The target was a DUF4031 domain-containing protein from Actinomycetota.

Target sequence: MAVYVDNAFAVGNWGRWTGGGHLQADTPEELHEFAGRIGLRREWFQAKPGRPENDHYDLTRKGRERALELGAVDEDRAAGARRRRVIRQDRQTRGATAQADCW

Starting minibinder: SITFEELSVEDKEFLLQFIIDDLIDHNIFPGDPKEEPDAFIEEVIKLFAYALGGPDAVTPEQKEELDKIARALLKKRLQ

Predicted starting complex, target first:
Amino acid sequence: MAVYVDNAFAVGNWGRWTGGGHLQADTPEELHEFAGRIGLRREWFQAKPGRPENDHYDLTRKGRERALELGAVDEDRAAGARRRRVIRQDRQTRGATAQADCW
Amino acid sequence: SITFEELSVEDKEFLLQFIIDDLIDHNIFPGDPKEEPDAFIEEVIKLFAYALGGPDAVTPEQKEELDKIARALLKKRLQ
């Protein structure tokens, strides 16, 4: 399974986030473990109840660089949207309780 | 790279939702999206186009489709 980083904050002025992106993973366990390895604190986690496929950490430019150095997959935004769609469809097939309740 | 035509409507919805949430959650948009929805949606569509490679990645007709979807998503987000 993999950890993913995008370049969501590359265009425009995002303040401290400028040049950064989102950190996501195939499982919650992989996401939080990887986030800890790159120095993120758990309270920075962005939970999205109702849309848990959007759960993520926000990365600064340096955080994004560090994630890529440690093996995160550089994922373009369109590919990420399609990956999240698959996660949502799988949750809907399974009744959605396992992902929505456990983050 | 992935073109506009290769994205399903659902793909477009998910990416637009993420952009809308980013702009609101980080307080990046200088106005109030409720009071200035046209300007907010224009910024959302611009960011969508850049996600596909830049401002020329979407046509004016494709922007009309995105506008419709993004306005519905924004309305739900602000409720």

Nothing here was measured in a lab: every structure and every effect was a computed prediction.

## Design 1

For L23F+I28P, the predicted binding outlook was neutral. Binder position 23, in helix 1, and position 28, in the following loop, both rested against target W14 before and after the change. The starting sequence remained the template, meaning the best design so far, on which each new one was built.

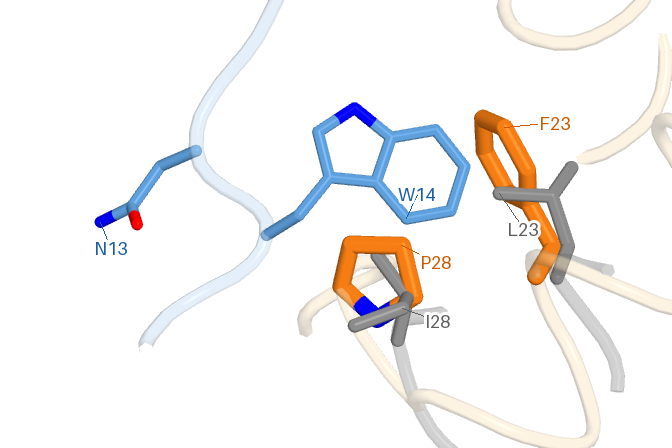
L23F+I28P near target N13 and W14, with old side chains gray, new ones orange and target residues blue. These views use one predicted model apiece and draw its polar contacts as dashes; the text counts only contacts that most of the models share.

## Design 2

The Q17W+D22F variant, set against the template, was a far weaker predicted binder. In helix 1, Q17 had touched target R51, while D22 had lain against target F9 and W14 and hydrogen-bonded to H22. The variant could not be placed reliably, so we can only suspect crowding or a lost hydrogen bond.

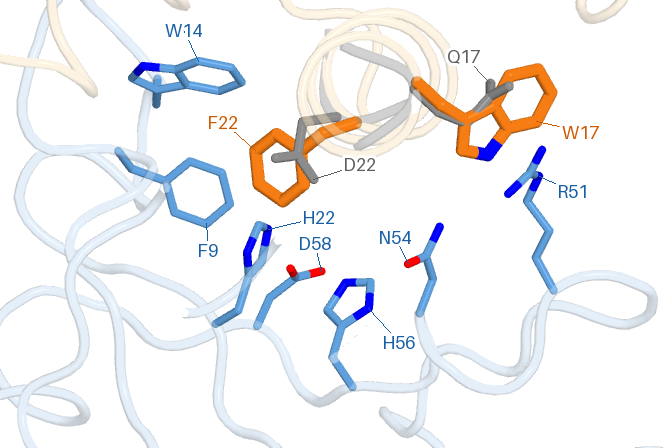
Q17W+D22F laid onto the template's pose, near target F9, W14, H22 and R51.

## Design 3

The H26Y variant was predicted to bind much worse. This helix 1 histidine had touched target F9, W17 and D58, hydrogen-bonding to W17 and D58. Tyrosine lost the F9 contact and the bond to W17, perhaps because its longer side chain fitted less well.

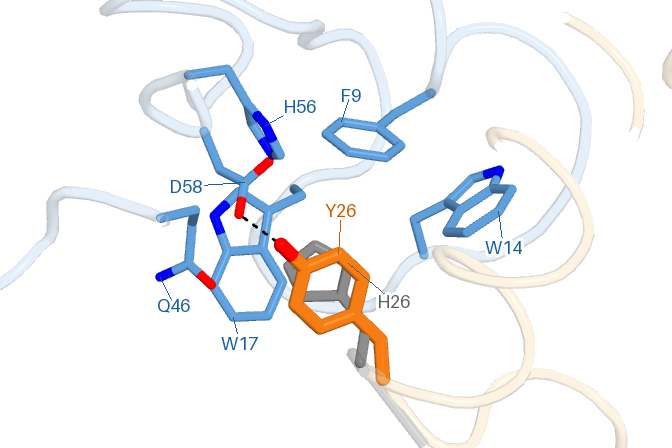
H26Y among target F9, W17 and D58.

## Design 4

For L7W+I28N, the computed outlook was negative. Binder loop residue L7 had only grazed target A78 and R82, whereas tryptophan settled against A78 and A81. Binder N28 still touched target W14 and added a hydrogen bond to the backbone of N13. These gains did not explain the decline.

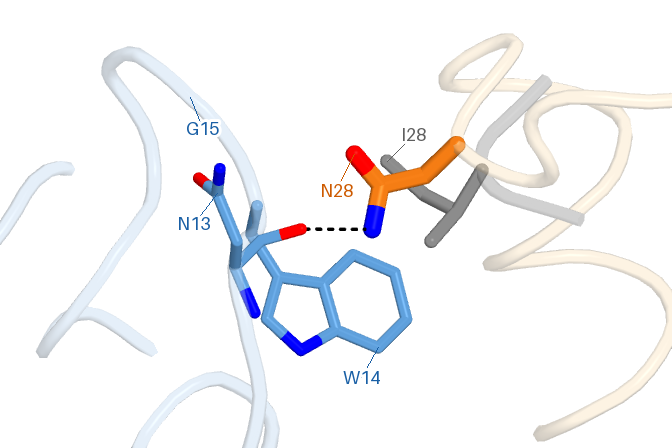
I28N beside target N13, W14 and G15.

## Design 5

Compared with the template, I28A was a stronger binder in the prediction. Alanine still touched target W14, as isoleucine had. A small side chain may have suited this loop, though the contacts showed no clear cause. This design became the template.

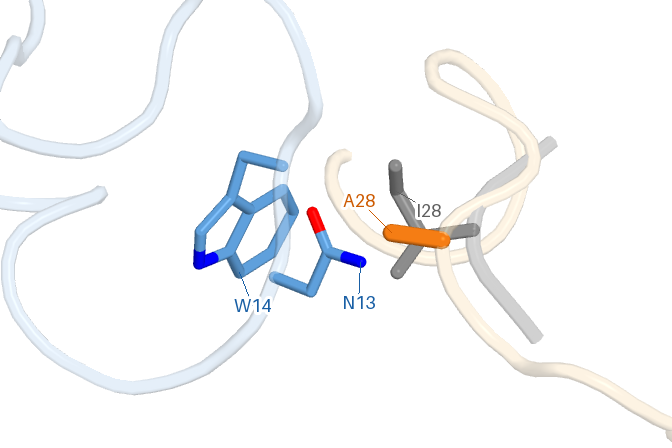
I28A next to target N13 and W14.

## Design 6

The D22N variant was expected to bind worse. Binder D22 had sat near target D58, another negative charge, so you might think a neutral amide would help. Asparagine even kept the contacts with target F9, W14 and H22 and added a hydrogen bond to R77. Perhaps the charged carboxylate was a better partner for H22.

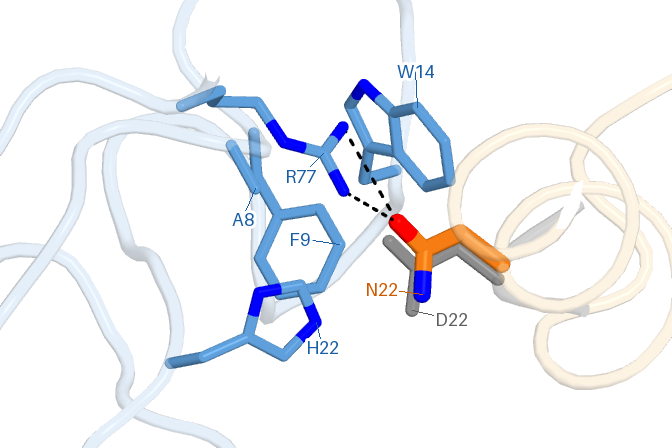
D22N with target F9, W14, H22 and R77.

## Design 7

For D11E+K46R, the predicted outlook was strongly positive. In helix 1, D11 had touched target R82 and formed a salt bridge with R85. Glutamate, one carbon longer, bridged to both and also touched A81. In helix 2, K46 had merely brushed target V11, and arginine did little more, skimming V11 and G12. Elsewhere, the backbone of binder E6 gained a hydrogen bond to target R82, and binder F14 met target R84.

Glutamate's reach seemed the likelier explanation, but neither replacement was tested alone. Both entered the template.

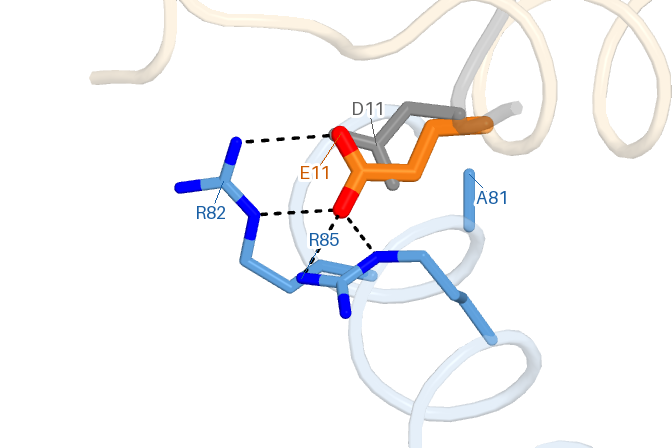
D11E facing target A81, R82 and R85.

## Design 8

The E10Y+H26N variant was modelled as a far weaker binder than the template. In helix 1, E10 had leaned on target R85, and H26 had nestled among target F9, W14, W17 and D58. No dependable complex emerged. Given H26Y, losing the histidine was a plausible cause, though E10Y may have contributed.

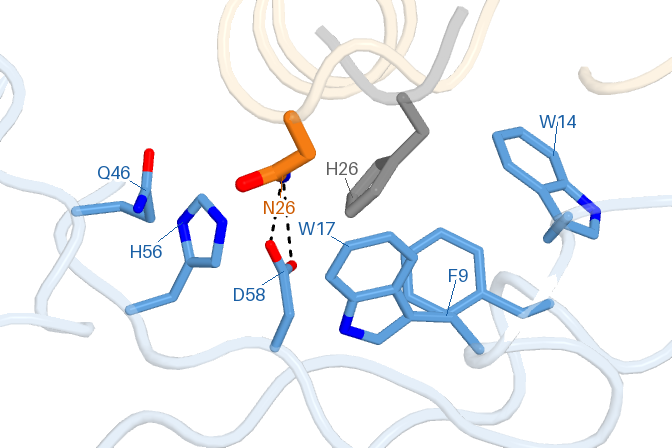
H26N near target F9, W14, W17 and D58.

## Design 9

Y50D+A51Q, both in helix 2, bound much worse according to the prediction. Binder Y50 had covered target V11, which aspartate scarcely reached. Glutamine kept alanine's contact with target R77 and added a hydrogen bond. Binder F18 gained target N54, but binder L47 lost V11 and binder I2 lost A79. Reduced hydrophobic packing around V11 may have outweighed the gains.

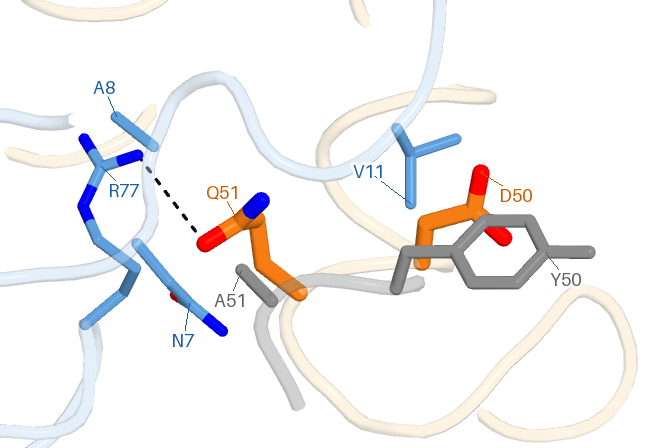
Y50D+A51Q beside target V11 and R77.

## Design 10

For E11R+F14Y, the computed outlook was strongly negative. Binder E11 had paired with target R82 and R85, and F14, a helical turn along, had touched target E53, A81, R84, R85 and R88. The variant's placement was uncertain. A positive charge facing those arginines was probably repelled, although its effect could not be separated from the tyrosine's.

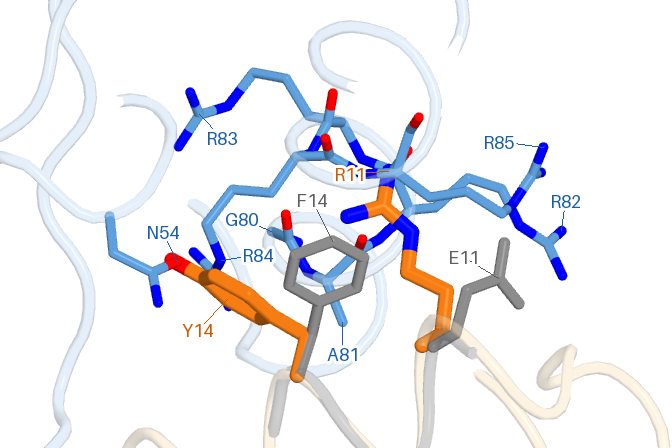
E11R+F14Y laid onto the template's pose, near target A81, R82, R84 and R85.

## Design 11

Against the template, D22L was a far weaker predicted binder, with no reliable pose to inspect. Leucine might have suited the rings of target F9 and W14, but its side chain could not replace aspartate's hydrogen bond to H22. Together with D22N, this suggested that both polarity and charge mattered here.

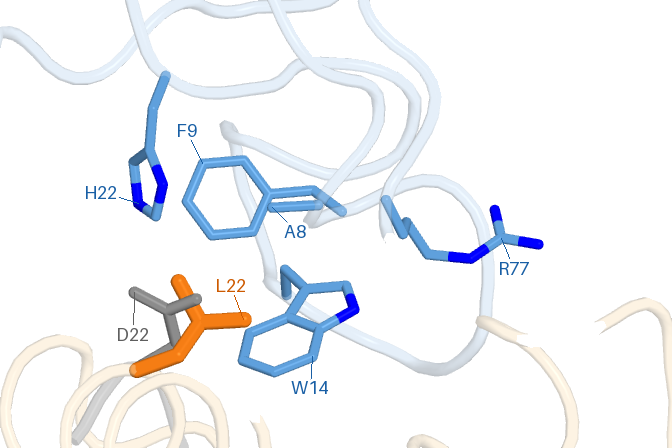
D22L near target F9, W14 and H22.

## Design 12

The L7W+F18W variant was predicted to bind much worse. In helix 1, F18 had touched target H22, H56 and R84; tryptophan hydrogen-bonded to the histidines but left R84. Binder position 7, previously only skimming the target, now touched A81.

Other contacts shifted too. Binder E6 moved its backbone hydrogen bond from target R82 to R85. Binder E11 and F14 gained target R88 and N54, respectively, while binder I2 and E10 lost target A79 and R85. The added bulk may have nudged the binder out of position.

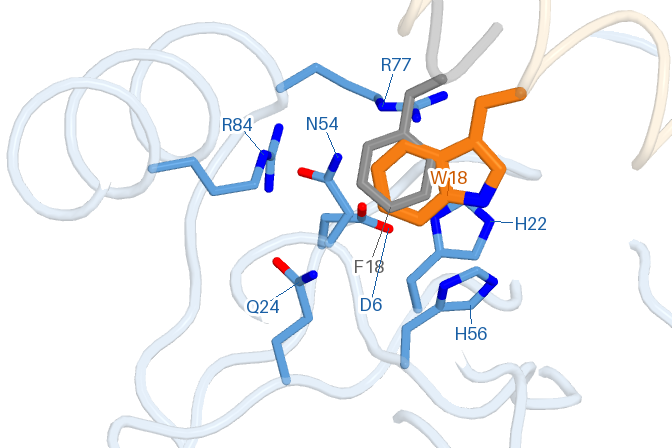
F18W among target H22, H56 and R84.

## Design 13

For F14G, the predicted outlook was positive. Now, this phenylalanine had touched target E53, A81, R84, R85 and R88, and glycine made no lasting contact at all. But binder F18 gained target N54, so removing the ring may have let helix 1 settle more comfortably. F14G joined the template.

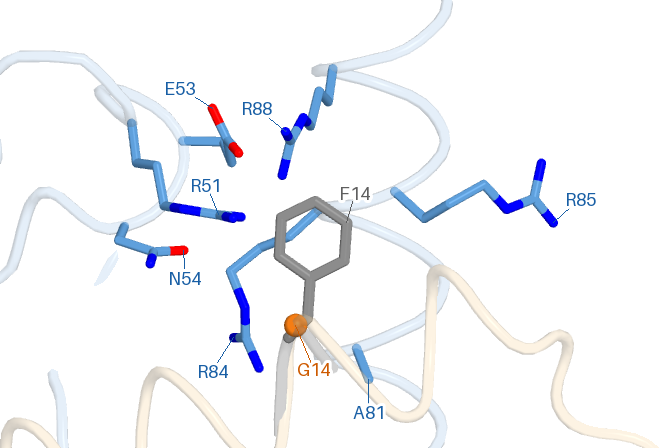
F14G opposite target E53, A81, R84, R85 and R88.

## Design 14

F18Y was computed to be roughly equivalent to the template as a binder. Tyrosine kept the ring's packing against target H22, N54 and R84, and hydrogen-bonded to H22, H56 and the N54 backbone. Those bonds may only have repaid the cost of taking a hydroxyl out of water. The template kept F18.

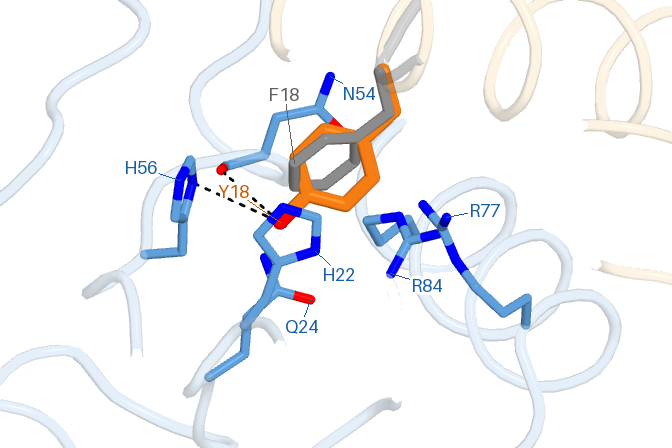
F18Y with target H22, N54, H56 and R84.

## Design 15

The E10D variant was expected to bind about equally well. Binder E10 had touched target R85 and hydrogen-bonded to Q89, whereas the shorter aspartate bonded to target R88 through its own backbone. Those particular glutamate contacts seemed dispensable, and the template stayed unchanged.

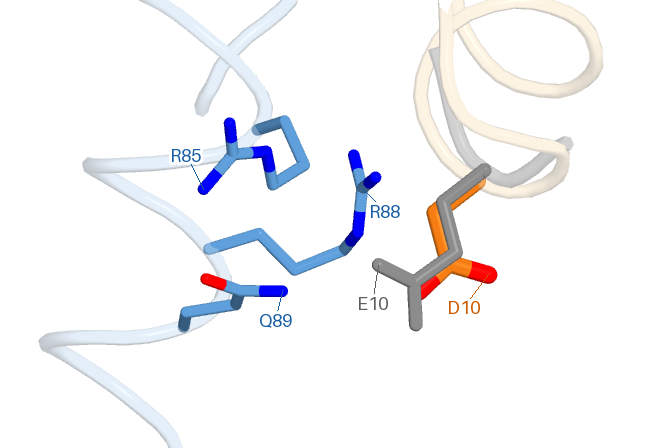
E10D beside target R85, R88 and Q89.

## Design 16

For F18Q, the modelled outlook was neutral. Glutamine still touched target H22 but traded the ring's other packing for hydrogen bonds to H22, R77 and R84. Binder E10 also gained a salt bridge with target R88. Polar contacts apparently compensated for the ring, and the replacement was not carried forward.

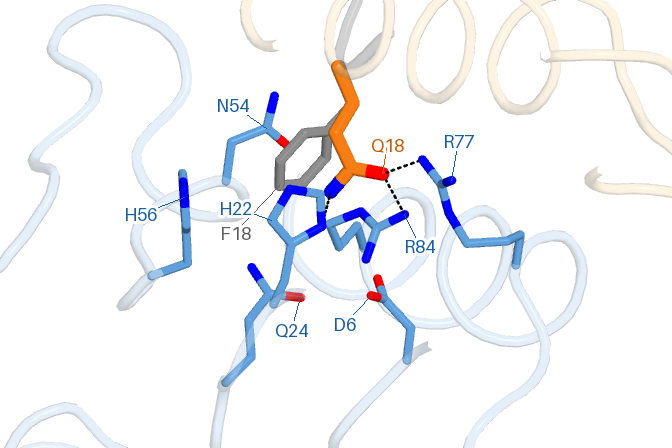
F18Q among target H22, R77 and R84.

## What the predictions favored

The best design overall was design 13, carrying D11E+F14G+I28A+K46R. It was predicted to bind far better than the start, with a confidently modelled interface.

Final sequence: SITFEELSVEEKEGLLQFIIDDLIDHNAFPGDPKEEPDAFIEEVIRLFAYALGGPDAVTPEQKEELDKIARALLKKRLQ

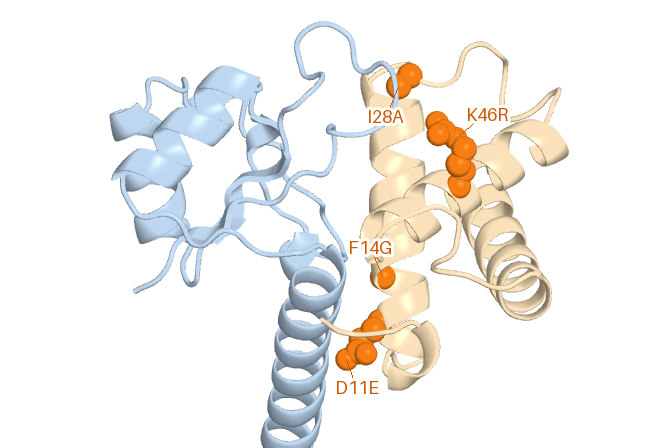
The whole final complex, with the target pale blue, the binder pale orange and the side chains changed by D11E+F14G+I28A+K46R as orange spheres.

So what did this target want? Along binder helix 1, the predictions favored glutamate at 11, facing target R82 and R85, although it arrived together with K46R. They favored aspartate at 22 and histidine at 26, which combined hydrogen bonding with packing against the target's aromatic loop residues. Small side chains did better at 14 and 28, where glycine and alanine each helped alone. In helix 2, the best design kept hydrophobic L47 and Y50 against target V11. There was some freedom, too: binder position 18 accepted phenylalanine, tyrosine or glutamine, and position 10 accepted either acid.

The predictions argued most clearly against replacing binder D22 or H26. From paired replacements only, they also cautioned against a positive charge at 11, tryptophan at 7 or 18, and Y50D+A51Q. Extra hydrogen bonds alone were no reason to expect a better binder.